Scientist: The target is a bacterial IclR-ED domain-containing protein, possibly just one domain of it. The site spans helices, strands and loops, and the binder is an antibody Fv.

Target: MKLSYIEDLIDDHGQITLGYMSPVGCVAIANDESNSLAMLKQRPGESLQQLLERLDCAIASAVEDGEYLDEINPH

Starting binder: VH: EVHLQQSGPELVKPGASVKMSCKTSGYTFNIYFMHWMKQSHGKSLEWIGGIYLLNGQATYNQKFKVRATLTVGRSSSTAYMDLRSLTSEDSAVYYCVRYESRGSEIIDVWGAGTTVTVSS VL: DIVLTQSPGSLTVSLGQRATISCRASESLRKYADVRLHWYQQKPGQSPKLLIYRASNLQFGIPARFNGSGSGTDFALTINPVEADDVATYFCQQSVSGQYTFGGGTKLEIK

In silico complex, binder last:
Amino acid sequence: MKLSYIEDLIDDHGQITLGYMSPVGCVAIANDESNSLAMLKQRPGESLQQLLERLDCAIASAVEDGEYLDEINPH
Amino acid sequence: EVHLQQSGPELVKPGASVKMSCKTSGYTFNIYFMHWMKQSHGKSLEWIGGIYLLNGQATYNQKFKVRATLTVGRSSSTAYMDLRSLTSEDSAVYYCVRYESRGSEIIDVWGAGTTVTVSS
Amino acid sequence: DIVLTQSPGSLTVSLGQRATISCRASESLRKYADVRLHWYQQKPGQSPKLLIYRASNLQFGIPARFNGSGSGTDFALTINPVEADDVATYFCQQSVSGQYTFGGGTKLEIK
Repeated sequence: MKLSYIEDLIDDHGQITLGYMSPVGCVAIANDESNSLAMLKQRPGESLQQLLERLDCAIASAVEDGEYLDEINPH
Repeated sequence: EVHLQQSGPELVKPGASVKMSCKTSGYTFNIYFMHWMKQSHGKSLEWIGGIYLLNGQATYNQKFKVRATLTVGRSSSTAYMDLRSLTSEDSAVYYCVRYESRGSEIIDVWGAGTTVTVSS
Repeated sequence: DIVLTQSPGSLTVSLGQRATISCRASESLRKYADVRLHWYQQKPGQSPKLLIYRASNLQFGIPARFNGSGSGTDFALTINPVEADDVATYFCQQSVSGQYTFGGGTKLEIK
């Protein structure tokens, strides 16, 4: 499993938050020093490994395409 | 709609401390940064610092690092700034600002500001 | 710290004319895919209001007569046509790092 965007973010002093957030459920969140980059909610049947891989892709979307995913506070 | 309600004006003596607040009203999950800005009369804005509402971790402008402390009240959805050892140069309006990135957009929410007047 | 230099410090135009405000950065404001330069409008007694984000993107609810341009270190805010409601001070701001800085401001007035 390669998490290259997560690794690069952490090397650039960013953070990943993985855990339970009531009432949302299990979340995966990435931020740099001043902005949230991705905010994901674990899907039904999604493993923790699959959630982390999806977070890596979401960080890629933010840094490569300027597209910031927010599944926790939609709209 | 998210609104930031800032505490009222402060009149203090030189050397005193002030603690101002910024309360989020409206429904939201606190997974964003809250930033604090200083604006002296007739001047531009200065960034004091920012705090991640999720974990309470703060970063500071080096100019303010020794005198400013940013905190969050976990249960009250309130961010605080404590500013110490005030001088007349600290007389200013202080804003709290919350930024969100969503899709390709930025959503910013500004408080109305807290006016601090330092007089002898 | 990244220094943002705005020019002019003040600007007087007639209604219906074009106003152009410059912001020059001491280093590139690009981070990843983003150009992290933003423009704010501030009227007396009010909080700043975001007009343009990431150099050229119009904020929701802002009239199309506001336009942002530029890349790298040189940016401009253009207002065309200028209307009476545009009397305000304008600031550029960078968010390339966690250490935000602002331009010195440009006061727009109408003849």

Colleague: Every structure here, and every verdict on whether binding rises, falls or holds, is computed rather than measured. HC and LC mark the binder's heavy and light chains, and numbering is sequential along each.

Scientist: LC R36 only grazes target Y68. Does LC R36->H make the binder less effective?

Colleague: No, it is predicted to be about equally effective. Histidine also just grazes that tyrosine. Ties aren't carried forward, so the starting design remains the current lead.

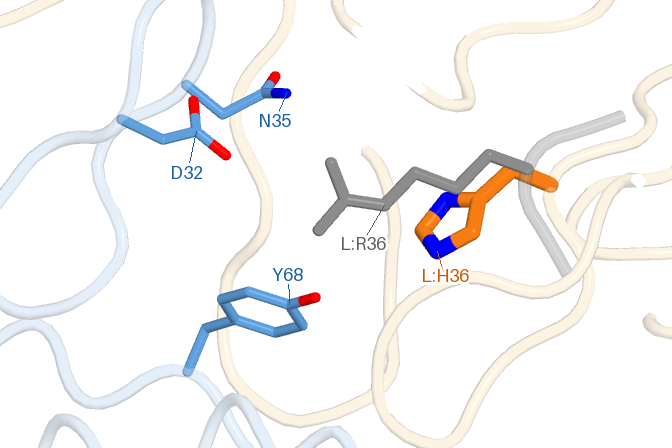
LC R36->H with target D32, N35 and Y68, showing the old side chain in gray, the new in orange and target residues in blue. These views use one predicted model apiece and draw its polar contacts as dashes; the text goes by what most predictions agree on, which may be fewer bonds.

Scientist: HC S101 rests against target Y68. Would HC S101->R lose grip?

Colleague: No, the modelled grip stays about the same. Arginine keeps that contact and hydrogen-bonds to target N35, but LC A33 loses its packing against target E64, perhaps offsetting the gain.

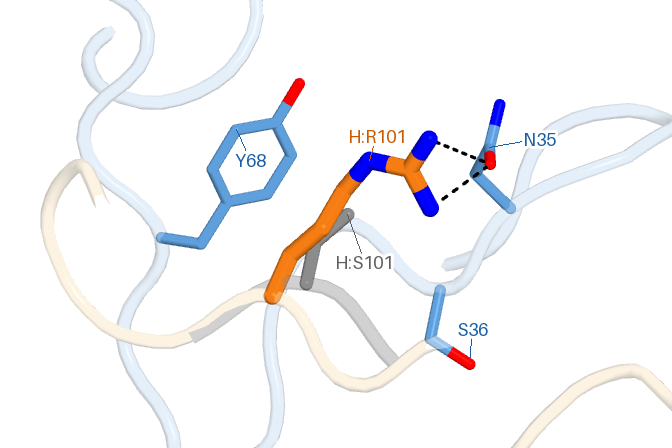
HC S101->R with target N35, S36 and Y68.

Scientist: HC I31 sits against the hydrophobic target residues M21, I29, M39 and I72. Does HC I31->F make the binder stickier?

Colleague: No, about equally sticky in the prediction. The ring reaches the same partners, while HC F29 loses packing on target I72 and a backbone hydrogen bond to target N73. Extra bulk seems to buy nothing.

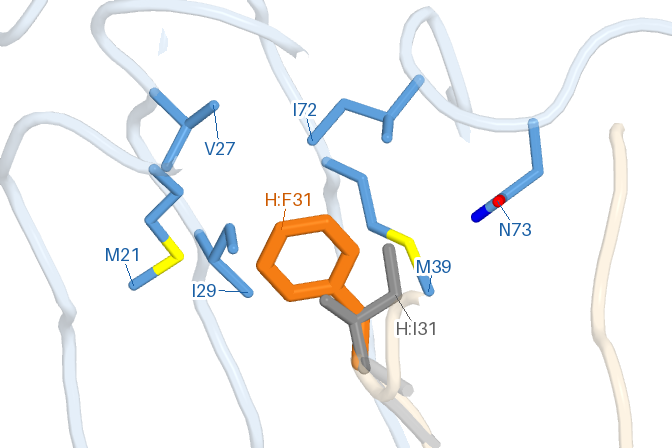
HC I31->F with target M21, I29, M39 and I72.

Scientist: HC F33 lies against target N31, E33, S34 and N35. Does HC F33->H improve binding, or is it a liability?

Colleague: Neither; it's predicted to be neutral. Histidine gives up most of that packing, but new backbone hydrogen bonds from LC S95 to target S34 and LC G98 to target E33 may compensate.

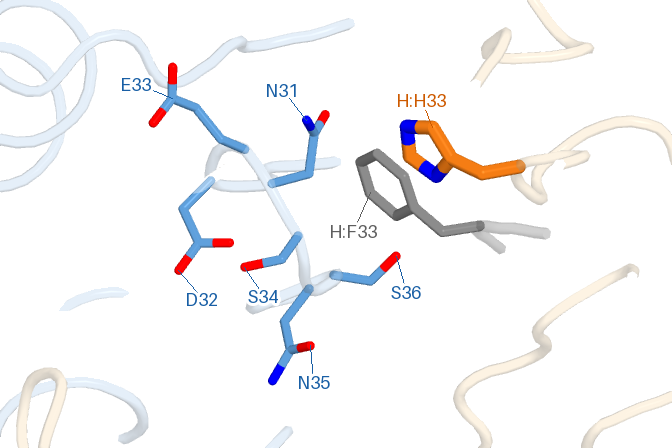
HC F33->H with target N31 through S36.

Scientist: HC T28 brushes target N73, HC S101 contacts target Y68, and LC D34 hydrogen-bonds to that tyrosine. Does HC T28->Q/HC S101->F/LC D34->Q render the binder less effective?

Colleague: No, more effective by prediction, and this becomes the current lead. HC Q28 stays peripheral, HC F101 packs against target N35 and Y68, and LC Q34 meets target E64 and hydrogen-bonds to its backbone. LC Y32 and LC A33 gain contacts too, although HC R102 loses its salt bridge to target D70. Removing a negative charge near an acidic stretch may help, as may the added ring, but no single mutation can take the credit.

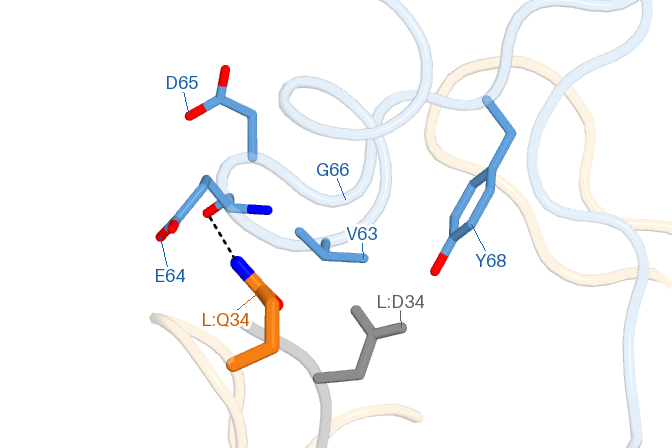
LC D34->Q with target V63, E64, D65, G66 and Y68.

Scientist: HC Y52 leans on target N31. If HC Y52->F were made, would the grip loosen?

Colleague: No, it is expected to tighten, so this is now the current lead. The ring keeps its contact, and HC Y27 gains one with target N73. The hydroxyl looks dispensable, though the contacts don't clearly explain the gain.

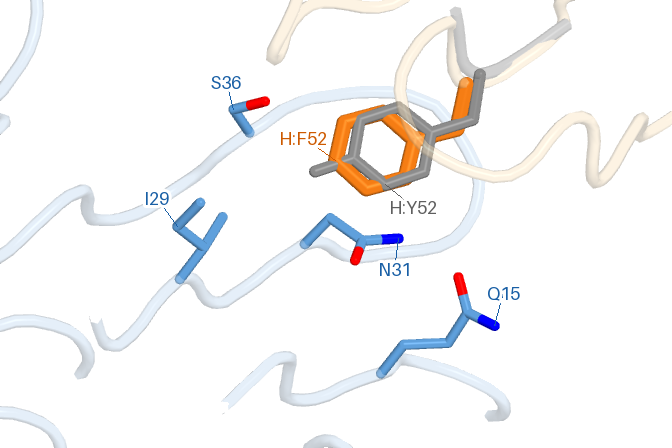
HC Y52->F with target Q15, I29, N31 and S36.

Scientist: HC S104 skims target G66 and E67. Does HC S104->R make the binder stickier?

Colleague: No, it is predicted to be far less sticky, and is dropped. Arginine finds no lasting partner, and HC F29 and HC I31 lose backbone hydrogen bonds to the target. Despite the acidic neighbourhood, the long side chain may not fit without shifting the binder.

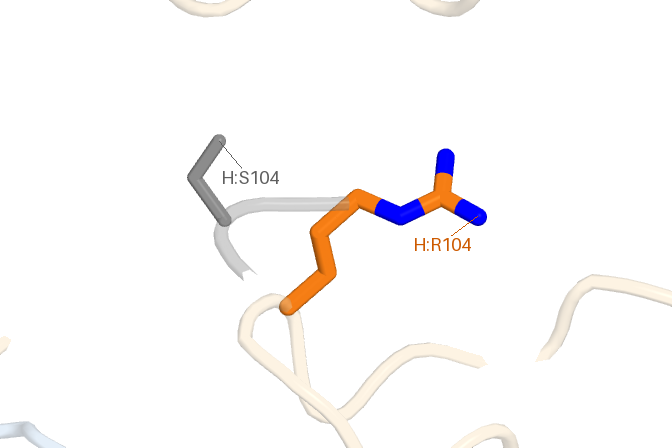
HC S104->R, with the old binder laid onto the new pose and no target residue near enough to draw.

Scientist: The backbone of LC G98 hydrogen-bonds to target S34. Is LC G98->A an improvement or a liability?

Colleague: Neither; it computes as neutral. Alanine loses the bond and only brushes target E33 and S34, suggesting that bond isn't essential.

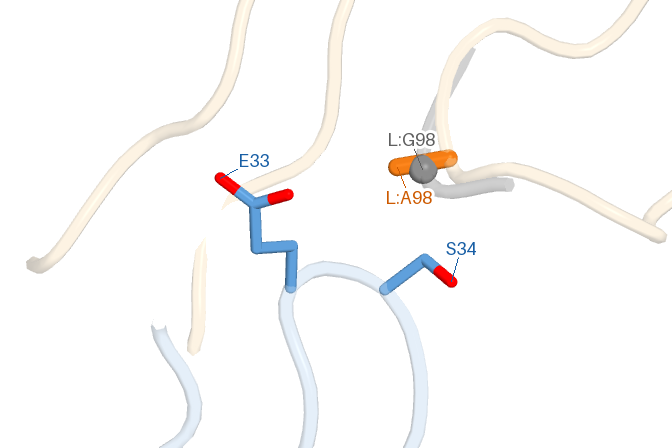
LC G98->A with target E33 and S34.

Scientist: HC Y32 packs against target M39 and hydrogen-bonds to target D70 and N73. Does HC Y32->R leave the binder less effective?

Colleague: No, about as effective in the model. Arginine keeps the methionine contact and forms a salt bridge with target D70, but loses the bond to target N73, plausibly an even trade.

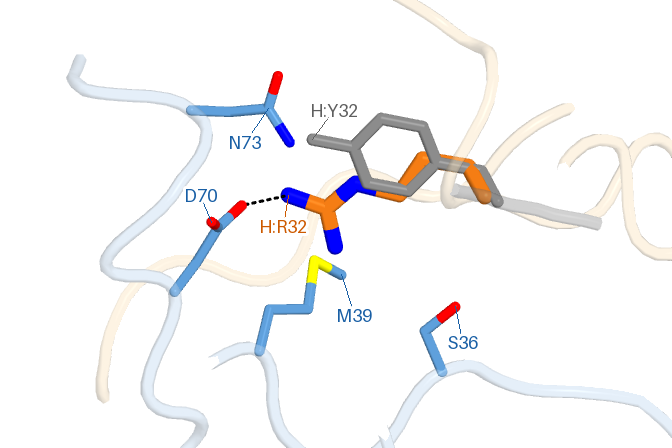
HC Y32->R with target S36, M39, D70 and N73.

Scientist: HC Y99 hardly reaches target N35. Would HC Y99->W lose grip?

Colleague: No, the predicted grip holds about level. Tryptophan is just as marginal, and gains and losses elsewhere appear to cancel.

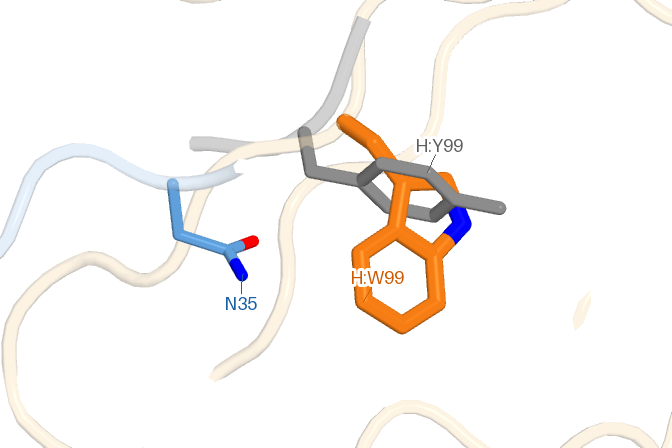
HC Y99->W with target N35.

Scientist: In the current lead, HC I31 touches target M39 and I72, and its backbone hydrogen-bonds to target S36. Does HC I31->T make it stickier?

Colleague: Yes, stickier as modelled, and this becomes the current lead. Threonine keeps the backbone bond, packs against target M21 and M39, and adds a hydrogen bond to target N73. HC L54 also reaches target M21. A small side chain offering both packing and a hydroxyl may suit this patch's polar edge better than isoleucine or phenylalanine.

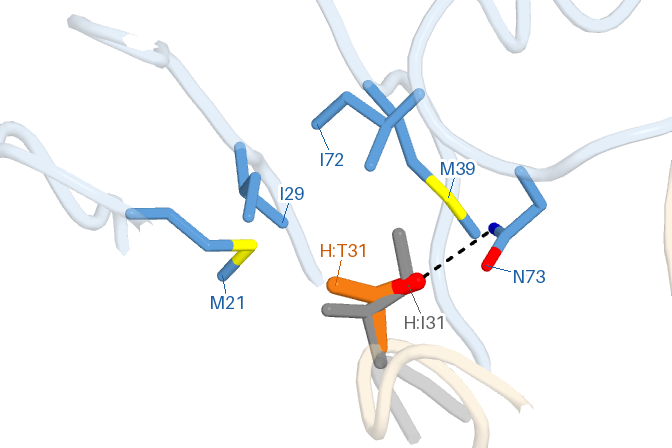
HC I31->T with target M21, I29, M39, I72 and N73.

Scientist: HC S104 still grazes target G66 and E67. On this background, does HC S104->R improve binding, or is it a liability?

Colleague: It's a large predicted liability, and isn't kept. Arginine again has no stable contact, while HC Y32 loses its hold on target M39 and D70. HC F101 picks up new neighbours, which suggests a displaced loop.

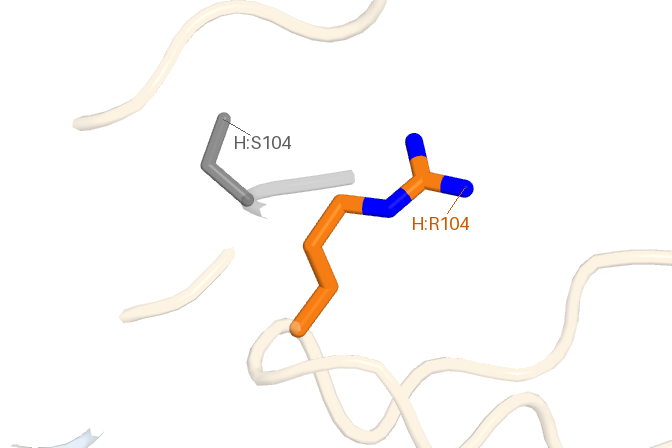
HC S104->R, with the old binder superimposed on the new pose and no target residue within drawing range.

Scientist: HC Q57 brushes target Q15, HC R102 rests on target H75, and HC S104 skims target G66 and E67. Does HC Q57->S/HC R102->Y/HC S104->R render the binder less effective?

Colleague: Yes, far less effective by prediction, so the current lead stands. HC S57 hydrogen-bonds to target Q15, but HC Y102 and HC R104 make only glancing contacts, and HC Y32 again loses target M39 and D70. HC S104->R is the likely culprit, given its effect alone.

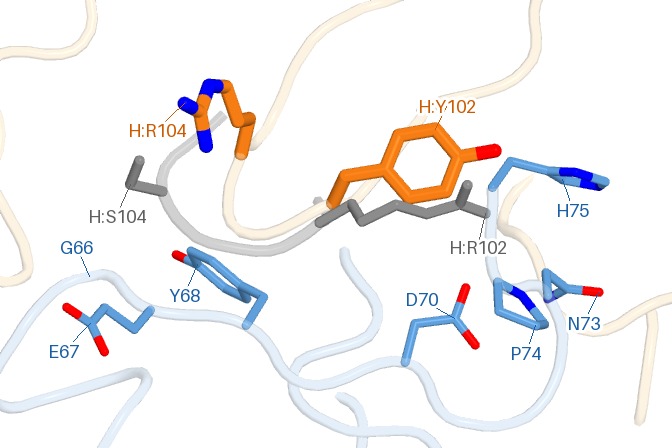
HC R102->Y/HC S104->R with target G66, E67, Y68, D70 and H75.

Scientist: LC A33 holds target E64 through packing and a backbone hydrogen bond. Would LC A33->N loosen the grip?

Colleague: No, the computed grip is about the same. Asparagine preserves both interactions, probably because neither needs alanine specifically.

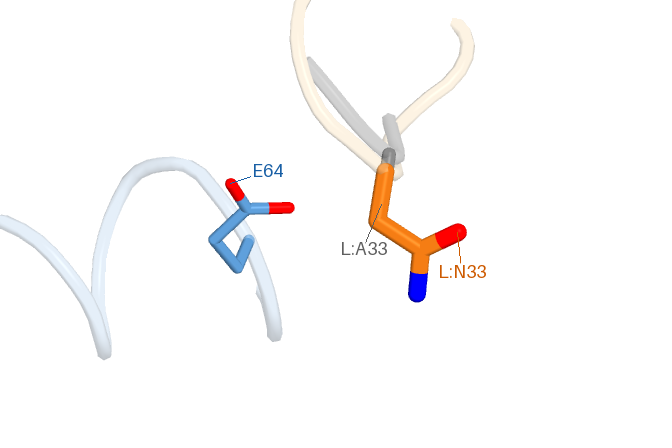
LC A33->N with target E64.

Scientist: HC N30 has no settled target contact, HC F33 covers target N31 and E33 through N35, and HC R102 touches target H75. Does HC N30->A/HC F33->H/HC R102->Y make the binder stickier?

Colleague: No, it is expected to be about equally sticky. HC A30 stays uninvolved, HC H33 keeps most of the packing and hydrogen-bonds to the backbone of target S34, and HC Y102 lies against target D70 and H75. These look like comparable substitutes.

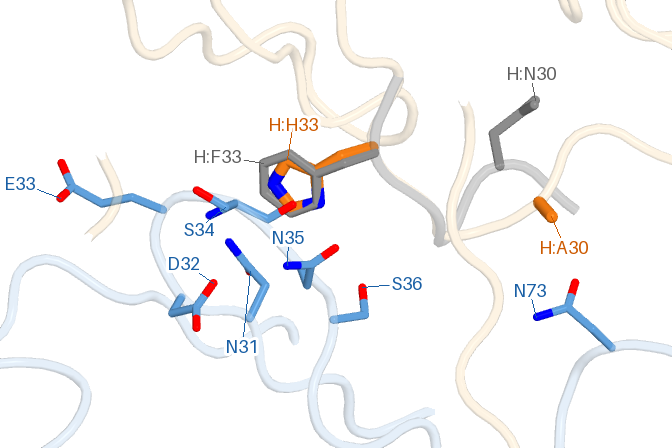
HC N30->A/HC F33->H with target N31 through S36 and N73.

Scientist: HC F29 nestles among target M21, P23, V24, I72 and N73. LC Y32 contacts target Y5, V63 and E64, while LC Y100 touches target S34 and hydrogen-bonds to target N35. Is HC F29->M/LC Y32->N/LC Y100->S an improvement or a liability?

Colleague: A large liability in the prediction. HC M29 keeps most of the packing, but LC N32 offers only a hydrogen bond to the backbone of target V63, and LC S100 loses steady contact. The backbone bond from HC G103 to target Y68 goes too, as does the salt bridge from LC K31 to target D12. Lost aromatic surface is a plausible cause, though the mutations can't be separated.

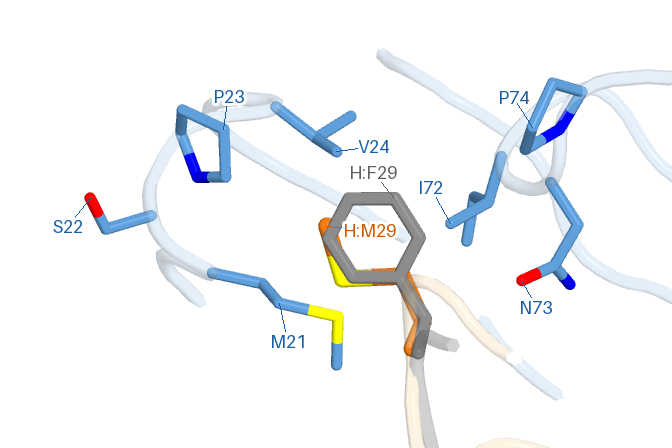
HC F29->M with target M21, P23, V24, I72 and N73.

Scientist: Which design comes out best overall?

Colleague: The one carrying HC T28->Q/HC I31->T/HC Y52->F/HC S101->F/LC D34->Q, predicted to bind far better than the start.

Final binder: VH: EVHLQQSGPELVKPGASVKMSCKTSGYQFNTYFMHWMKQSHGKSLEWIGGIFLLNGQATYNQKFKVRATLTVGRSSSTAYMDLRSLTSEDSAVYYCVRYEFRGSEIIDVWGAGTTVTVSS VL: DIVLTQSPGSLTVSLGQRATISCRASESLRKYAQVRLHWYQQKPGQSPKLLIYRASNLQFGIPARFNGSGSGTDFALTINPVEADDVATYFCQQSVSGQYTFGGGTKLEIK

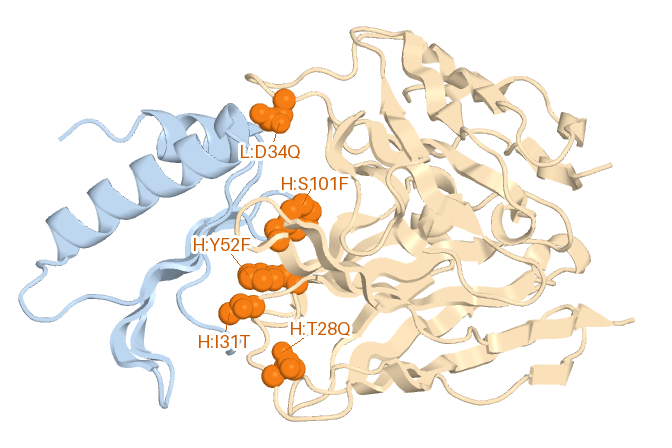
The whole final complex, with the target pale blue, the binder pale orange and side chains that differ from the start as orange spheres.

Scientist: What does this target want from a binder?

Colleague: The predictions favor aromatic packing bordered by hydrogen bonds. Around target M21, M39 and N73, that means hydrophobic HC F29, small, polar HC T31, and a partner for target D70 at HC 32, either tyrosine or arginine. Along target N31 through N35, they favor rings: HC F33 or histidine there, HC F52 without a hydroxyl, HC F101 and LC Y100. Near target V63 and E64, the favored design has aromatic LC Y32 and uncharged LC Q34. Support for HC F29, HC F101 and those light-chain residues comes only from contacts and combined mutations.

The predictions argue against arginine at HC 104, where small serine fares much better, and against removing the rings at HC 29, LC 32 and LC 100 together. Simply adding bulk at HC 31 or HC 99 brings no predicted gain.